Designing a minibinder against a GNAT superfamily N-acetyltransferase

The target is a GNAT superfamily N-acetyltransferase: MSPSSVVELTAFLREADLTLSALDDPTVRLWVVRGGVDDVVGSAGTGTGTGTGSGSDSDSGSGSAIVGSTGYELSADRRHALVRSVAVHPAARRGGLGRQLALAALDAAAVEGATDAWLFSRRSGPFWQSLGFQPAERGALAAALPDAHQVRLFRESGQLAREVAWHRPLPTPRT

The starting binder is: NSMTRNEMELALLRAMRALLRALRDGTPEERRAARARYRELSRRLAPSFDFEPMNIFDPEQYQ

Predicted structure:
Amino acid sequence: MSPSSVVELTAFLREADLTLSALDDPTVRLWVVRGGVDDVVGSAGTGTGTGTGSGSDSDSGSGSAIVGSTGYELSADRRHALVRSVAVHPAARRGGLGRQLALAALDAAAVEGATDAWLFSRRSGPFWQSLGFQPAERGALAAALPDAHQVRLFRESGQLAREVAWHRPLPTPRT
Amino acid sequence: NSMTRNEMELALLRAMRALLRALRDGTPEERRAARARYRELSRRLAPSFDFEPMNIFDPEQYQ
């Protein structure tokens, strides 16, 4: 993905009220989904798209906009993944896109060697529980991922004390 | 071609996930098949629907 997409992703995540730190840092693994808002959502959802003109150098002609994102950070030993930046444009949420994006992040983290996945969510517990996450101690998450950008930000801002942590194991590769 | 556009879009994401799982614990043949499936769907949907890593490192470089 081109660096110009970082500006567009920042605007998308700001609208979703999600963490914005270090989106341009390669240690934060990030994926985006682009689609035509009119094609994906089936409504006249004009004017609410996130394609603000700072987009890619590719002219696709169809007005591709970010309609979803997913990502994670890894602990130093790569055994722990902190899932972050999972969002779907409101008009696209009925398509199952969010579940596939979240599961893609888990699959990618497992390829990198992660055995445990963690996340912060105050508002989407039922969604994450449906994906196999269970409540976890915030301290355990912070101890597993002490250098993650999101953990450092939440610790520095005092937000860590207000967050809700979740955890699940990840499948291990066969040799 | 009998799939709706939305169904093809979800199939693309599922194909990427299948490729990731094949990279994790699949045979070389399974990886090749999963990669071919993902590339086929990506080609059919581009440029109107695209699943782009922004700064993903290539998992194949670490296996």

Every structure and outcome here is a computer prediction of the interface, with nothing measured in a lab.

Candidate 1. Tyrosine in place of Phe51, on the binder's strand, makes a much poorer predicted binder than the start. The phenylalanine rests against the target's Trp31, Val33 and Leu101, whereas the mutant cannot be placed on the target with confidence. Tyrosine adds only a hydroxyl, so the likely problem is a polar group where the target offers a greasy patch. The start remains the working design.

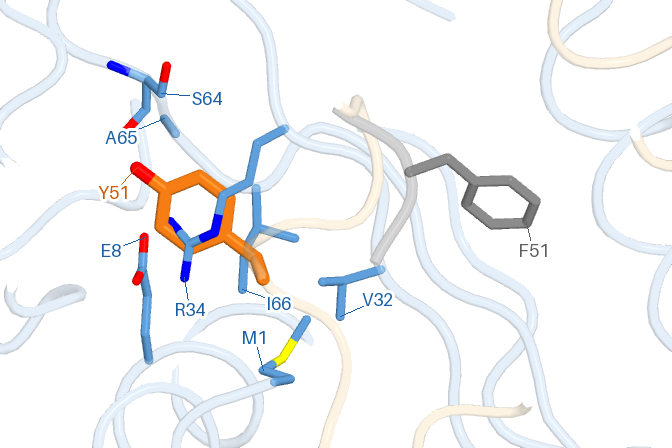
Tyrosine (orange) in place of Phe51 (gray), overlaid on the earlier pose, with target residues including Val32, Arg34 and Ile66 in blue. Each close-up shows one of several predicted models, with close polar atoms joined by dashes; the discussion ignores those that don't recur across predictions.

Candidate 2. With tyrosine in place of Met54, further along the strand, the design is a much poorer predicted binder. Methionine nestles among the target's Met1, Ser5, Leu9, Leu30 and Val32, and its backbone hydrogen bonds to that of Leu30. The mutant has no reliable pose. A broad, rigid ring probably fits this site less well than a slender, flexible chain.

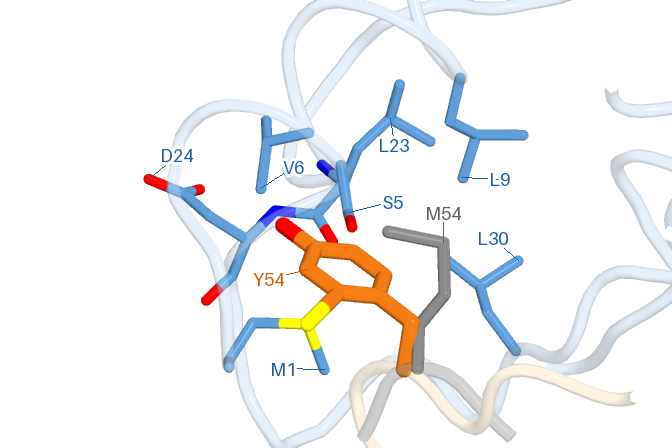
Tyrosine in place of Met54, near the target's Met1, Ser5, Leu9 and Leu30.

Candidate 3. Isoleucine in place of Phe51 gives a better predicted binder and is carried forward. Of the phenylalanine's target partners, Trp31, Val33 and Leu101, it keeps only Trp31, so the contacts don't explain the gain. One possibility is that isoleucine, being beta-branched, favors the strand shape while staying nonpolar.

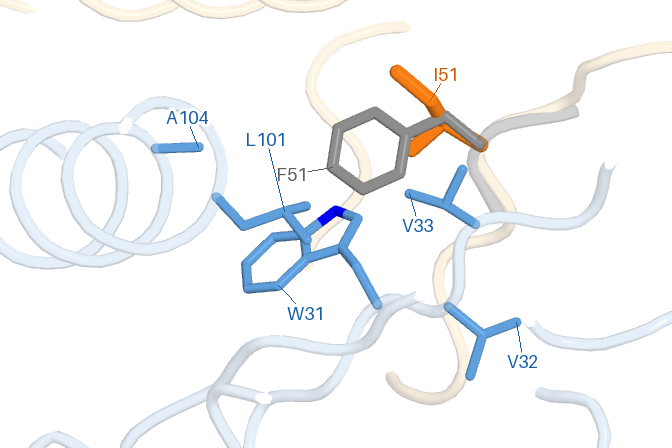
Isoleucine in place of Phe51, near the target's Trp31, Val33 and Leu101.

Candidate 4. Threonine in place of Arg21, on the binder's first helix, yields a poorer predicted binder than the working design. Arginine forms a salt bridge with the target's Asp107, which the short, neutral threonine only grazes. The binder's Asp25 gains a hydrogen bond to the target backbone at Arg174, but that apparently cannot make up for the lost charge pairing.

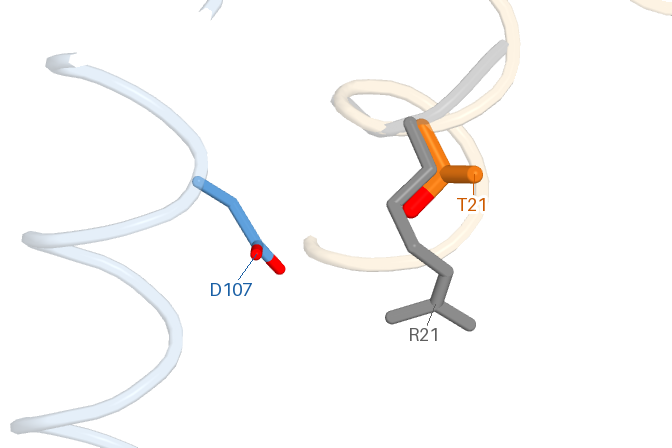
Threonine in place of Arg21, with the target's Asp107.

Candidate 5. On the same helix, valine in place of Leu20 makes a much poorer predicted binder. Both side chains touch the target's Asp107, Ala108 and Val111. Elsewhere, the binder's Leu23 and Ile56 lose the target's Val111 and Pro26 respectively, while its Arg21 picks up the target's tail, from Thr172 to Arg174. Valine is shorter and less suited to a helix, so it may change how the helix sits, though the contacts alone don't explain so large a drop.

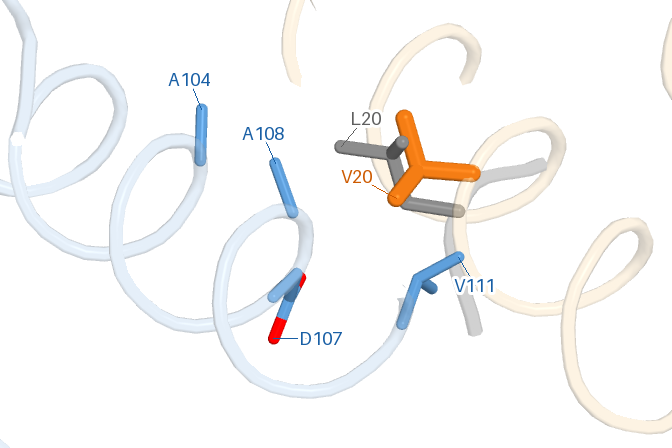
Valine in place of Leu20, near the target's Ala104, Asp107, Ala108 and Val111.

Candidate 6. Methionine in place of Arg17, also on the first helix, gives a much poorer predicted binder. Arginine lies across the target's Leu103 and Ala104, hydrogen bonds to Gln100 and forms a salt bridge with Asp107. No dependable complex emerges for the mutant. Methionine can imitate arginine's nonpolar stem, which suggests that the charged tip is the part being missed.

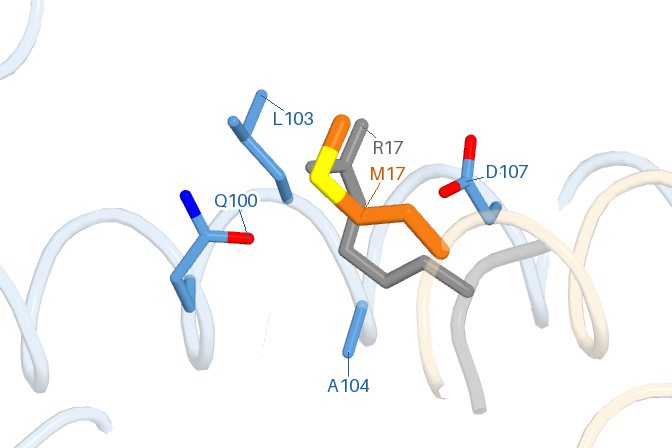
Methionine in place of Arg17, overlaid on the earlier pose, with the target's Gln100, Leu103, Ala104 and Asp107.

Candidate 7. With glycine in place of Ile56, in the loop after the strand, the design is a better predicted binder and becomes the working design. Isoleucine leans on the target's Pro26, while glycine makes a backbone hydrogen bond with the target's Leu30, as the binder's Asn55 now does too. Glycine's flexibility plausibly lets the strand pairing run further. On the helix, Leu13 gains contact with the target's Leu101, and Arg24 takes over from Leu23 against the target's Val111.

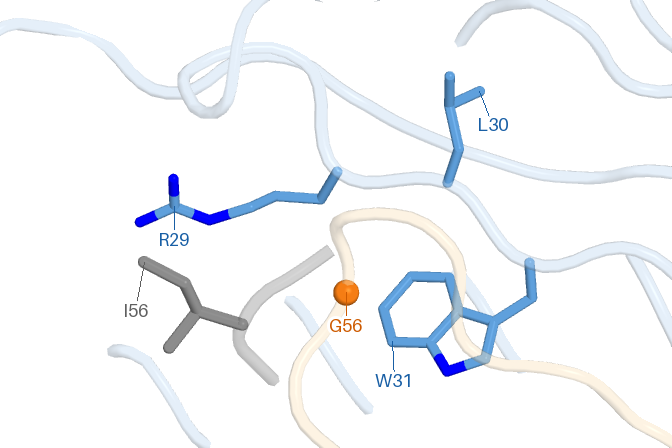
Glycine in place of Ile56, with the old binder overlaid on the new pose beside the target's Arg29, Leu30 and Trp31.

Candidate 8. Methionine in place of Phe57, the next loop residue, gives a comparable predicted binder and is not kept. Phenylalanine sits against the target's Ala108, Val111 and Glu112, with a hydrogen bond from its backbone to Trp31. Methionine only brushes Trp31 and Glu112, and the binder's Ser48 loses its backbone bond to the target's Gly36. The contacts don't show why these losses cost so little.

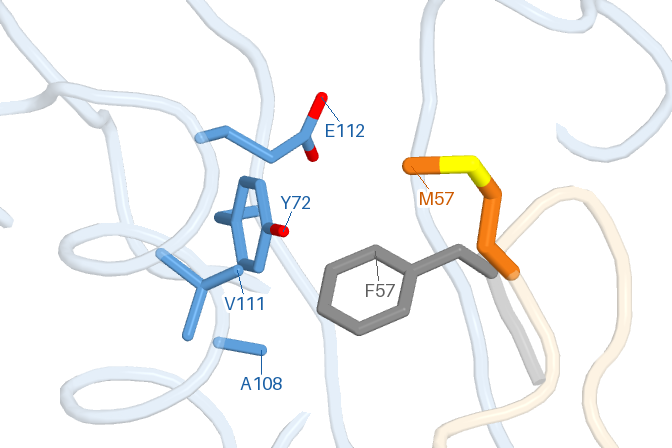
Methionine in place of Phe57, near the target's Tyr72, Ala108, Val111 and Glu112.

Candidate 9. Glutamate in place of Gly56 makes a poorer predicted binder. The glutamate finds no lasting partner, and the backbone bonds from binder positions 55 and 56 to the target's Leu30 disappear. Since glycine outdoes both a nonpolar and a charged residue here, backbone freedom is probably what the position needs.

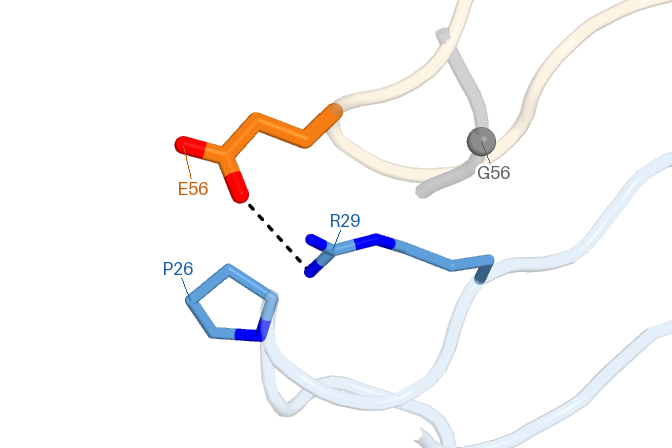
Glutamate in place of Gly56, with the old binder overlaid on the new pose beside the target's Pro26 and Arg29.

Candidate 10. Back on the first helix, threonine in place of Leu13 yields a much poorer predicted binder. Leucine fits against Leu97, Gln100 and Leu101 on a target helix, and the mutant's placement is uncertain. Threonine is likely too small and polar to cover this patch, and it also favors a helix less.

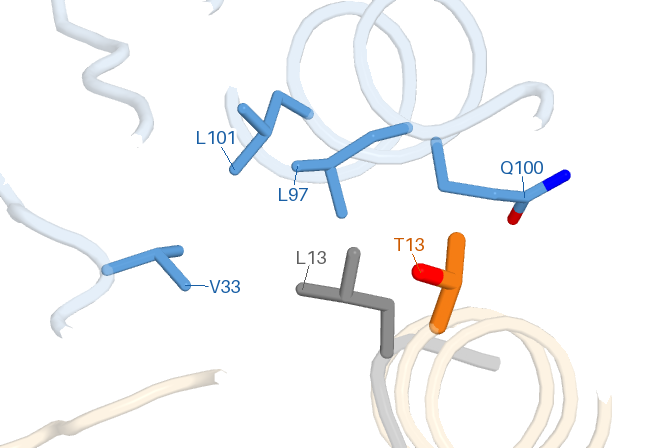
Threonine in place of Leu13, overlaid on the earlier pose, with the target's Val33, Leu97, Gln100 and Leu101.

Candidate 11. Threonine in place of Asp50, at the start of the strand, gives a better predicted binder, and the mutation joins the working design. Both residues make the same backbone hydrogen bond with the target's Arg34. The differences lie elsewhere: the binder's Arg5 gains a salt bridge with the target's Asp38, and its Leu10 and Leu20 reach the target's Leu97 and Ala104 respectively. Among the losses is the salt bridge from the binder's Asp25 to the target's Arg174. Threonine's preference for strands may help seat the binder, but the evidence is indirect.

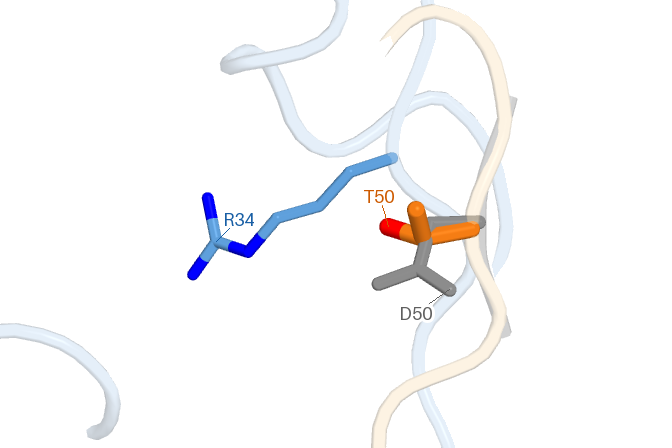
Threonine in place of Asp50, with the target's Arg34.

Candidate 12. With glycine in place of Phe57, the design is a poorer predicted binder. In the working design this loop residue lies against the target's Trp31, Ala108, Val111 and Glu112, while glycine keeps only a faint touch on Trp31. Because methionine is tolerated, the position seems to need some nonpolar bulk, though not necessarily a ring. Adjacent glycines may also leave the loop too floppy.

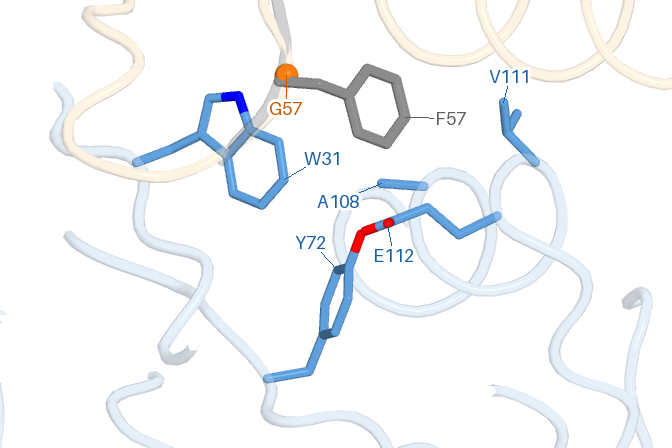
Glycine in place of Phe57, near the target's Trp31, Ala108, Val111 and Glu112.

Candidate 13. Tyrosine in place of Ser48, in the loop before the strand, makes neither a better nor a poorer predicted binder, so serine stays. Serine skims the target from Arg34 to Gly36 and at Gly61 and Gly63, and tyrosine skims only the first stretch. This edge of the interface appears to offer a large ring no pocket.

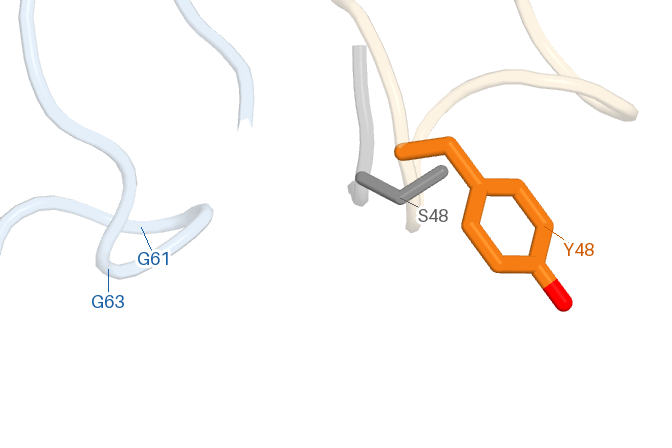
Tyrosine in place of Ser48, near the target's Gly61 and Gly63.

Candidate 14. Threonine in place of Arg14, on the first helix, gives a similar predicted binder and is set aside. Either residue makes only glancing contact with the target's Gln100, and the other contacts hold. Unlike the binder's Arg17 and Arg21, this arginine has no salt bridge to the target, which probably explains why it is replaceable.

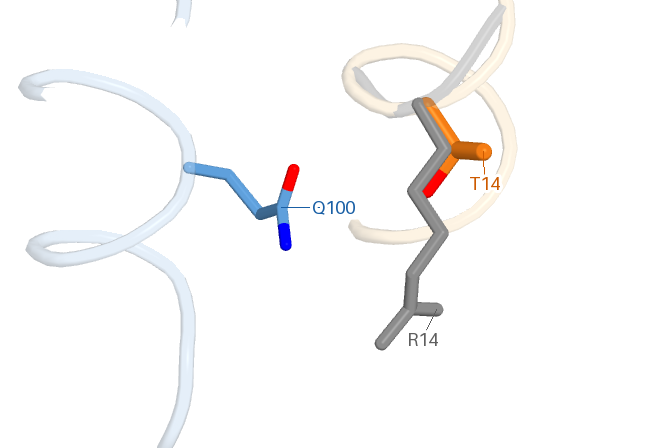
Threonine in place of Arg14, with the target's Gln100.

Candidate 15. With alanine in place of Glu52, in the middle of the strand, the design is about as good a predicted binder, and the working design stands. Alanine keeps the backbone hydrogen bond with the target's Val32 but gives up glutamate's packing there and its salt bridge with the target's Arg34. The binder's Arg5 also loses its salt bridge with the target's Asp38. Backbone pairing seems to matter more than these charge pairs.

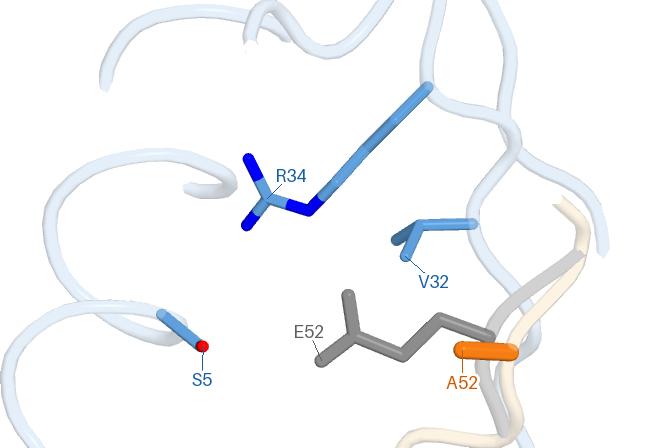
Alanine in place of Glu52, near the target's Ser5, Val32 and Arg34.

Candidate 16. Arginine in place of Met54 yields a poorer predicted binder. It keeps the strand's backbone bond with the target's Leu30 and still touches Met1, Leu30 and Val32, but it loses methionine's contacts with the target's Ser5 and Leu9. Taken with the tyrosine mutation, this suggests a site that prefers a side chain both flexible and uncharged.

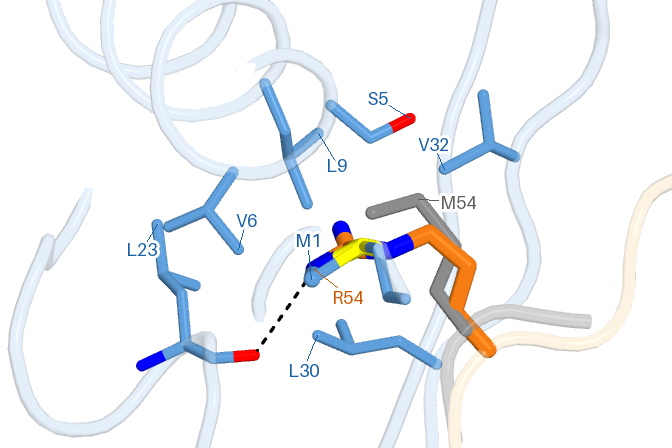
Arginine in place of Met54, near the target's Met1, Ser5, Leu9, Leu30 and Val32.

The best of the series is candidate 11, a far better predicted binder than the start, with a confidently modelled interface. It has threonine in place of Asp50, isoleucine in place of Phe51 and glycine in place of Ile56.

Its sequence is: NSMTRNEMELALLRAMRALLRALRDGTPEERRAARARYRELSRRLAPSFTIEPMNGFDPEQYQ

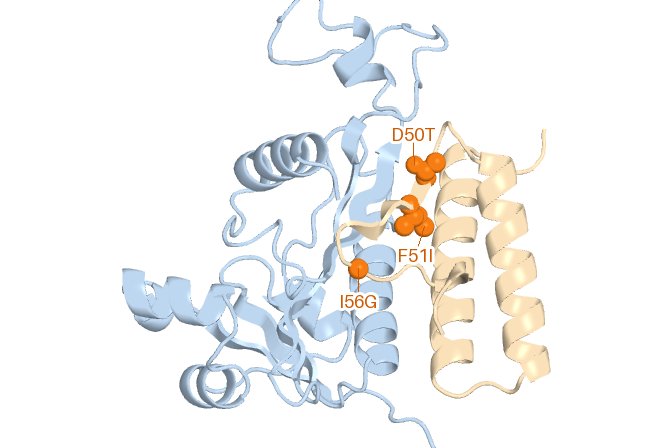
The whole final complex, with the target pale blue, the binder pale orange and the side chains that differ from the start as orange spheres.

The predictions favor a binder that lays a helix along the target's helix from Leu97 to Val111 and pairs a strand with the target's Leu30 to Arg34. On the binder's helix, they favor leucine at positions 13 and 20 to cover nonpolar surface, and arginine at 17 and 21 to meet the target's Asp107. On its strand, they favor beta-branched residues at 50 and 51, the latter nonpolar, and a flexible, nonpolar methionine at 54. The following loop does best with glycine at 56 and a sizeable nonpolar residue at 57.

Binder positions 14, 48 and 52 each tolerate the one mutation tried. The changes to avoid, going by the predictions, are short beta-branched residues at 13 or 20, loss of the positive charge at 17 or 21, tyrosine at 51, tyrosine or arginine at 54, isoleucine or glutamate at 56, and removal of the side chain at 57.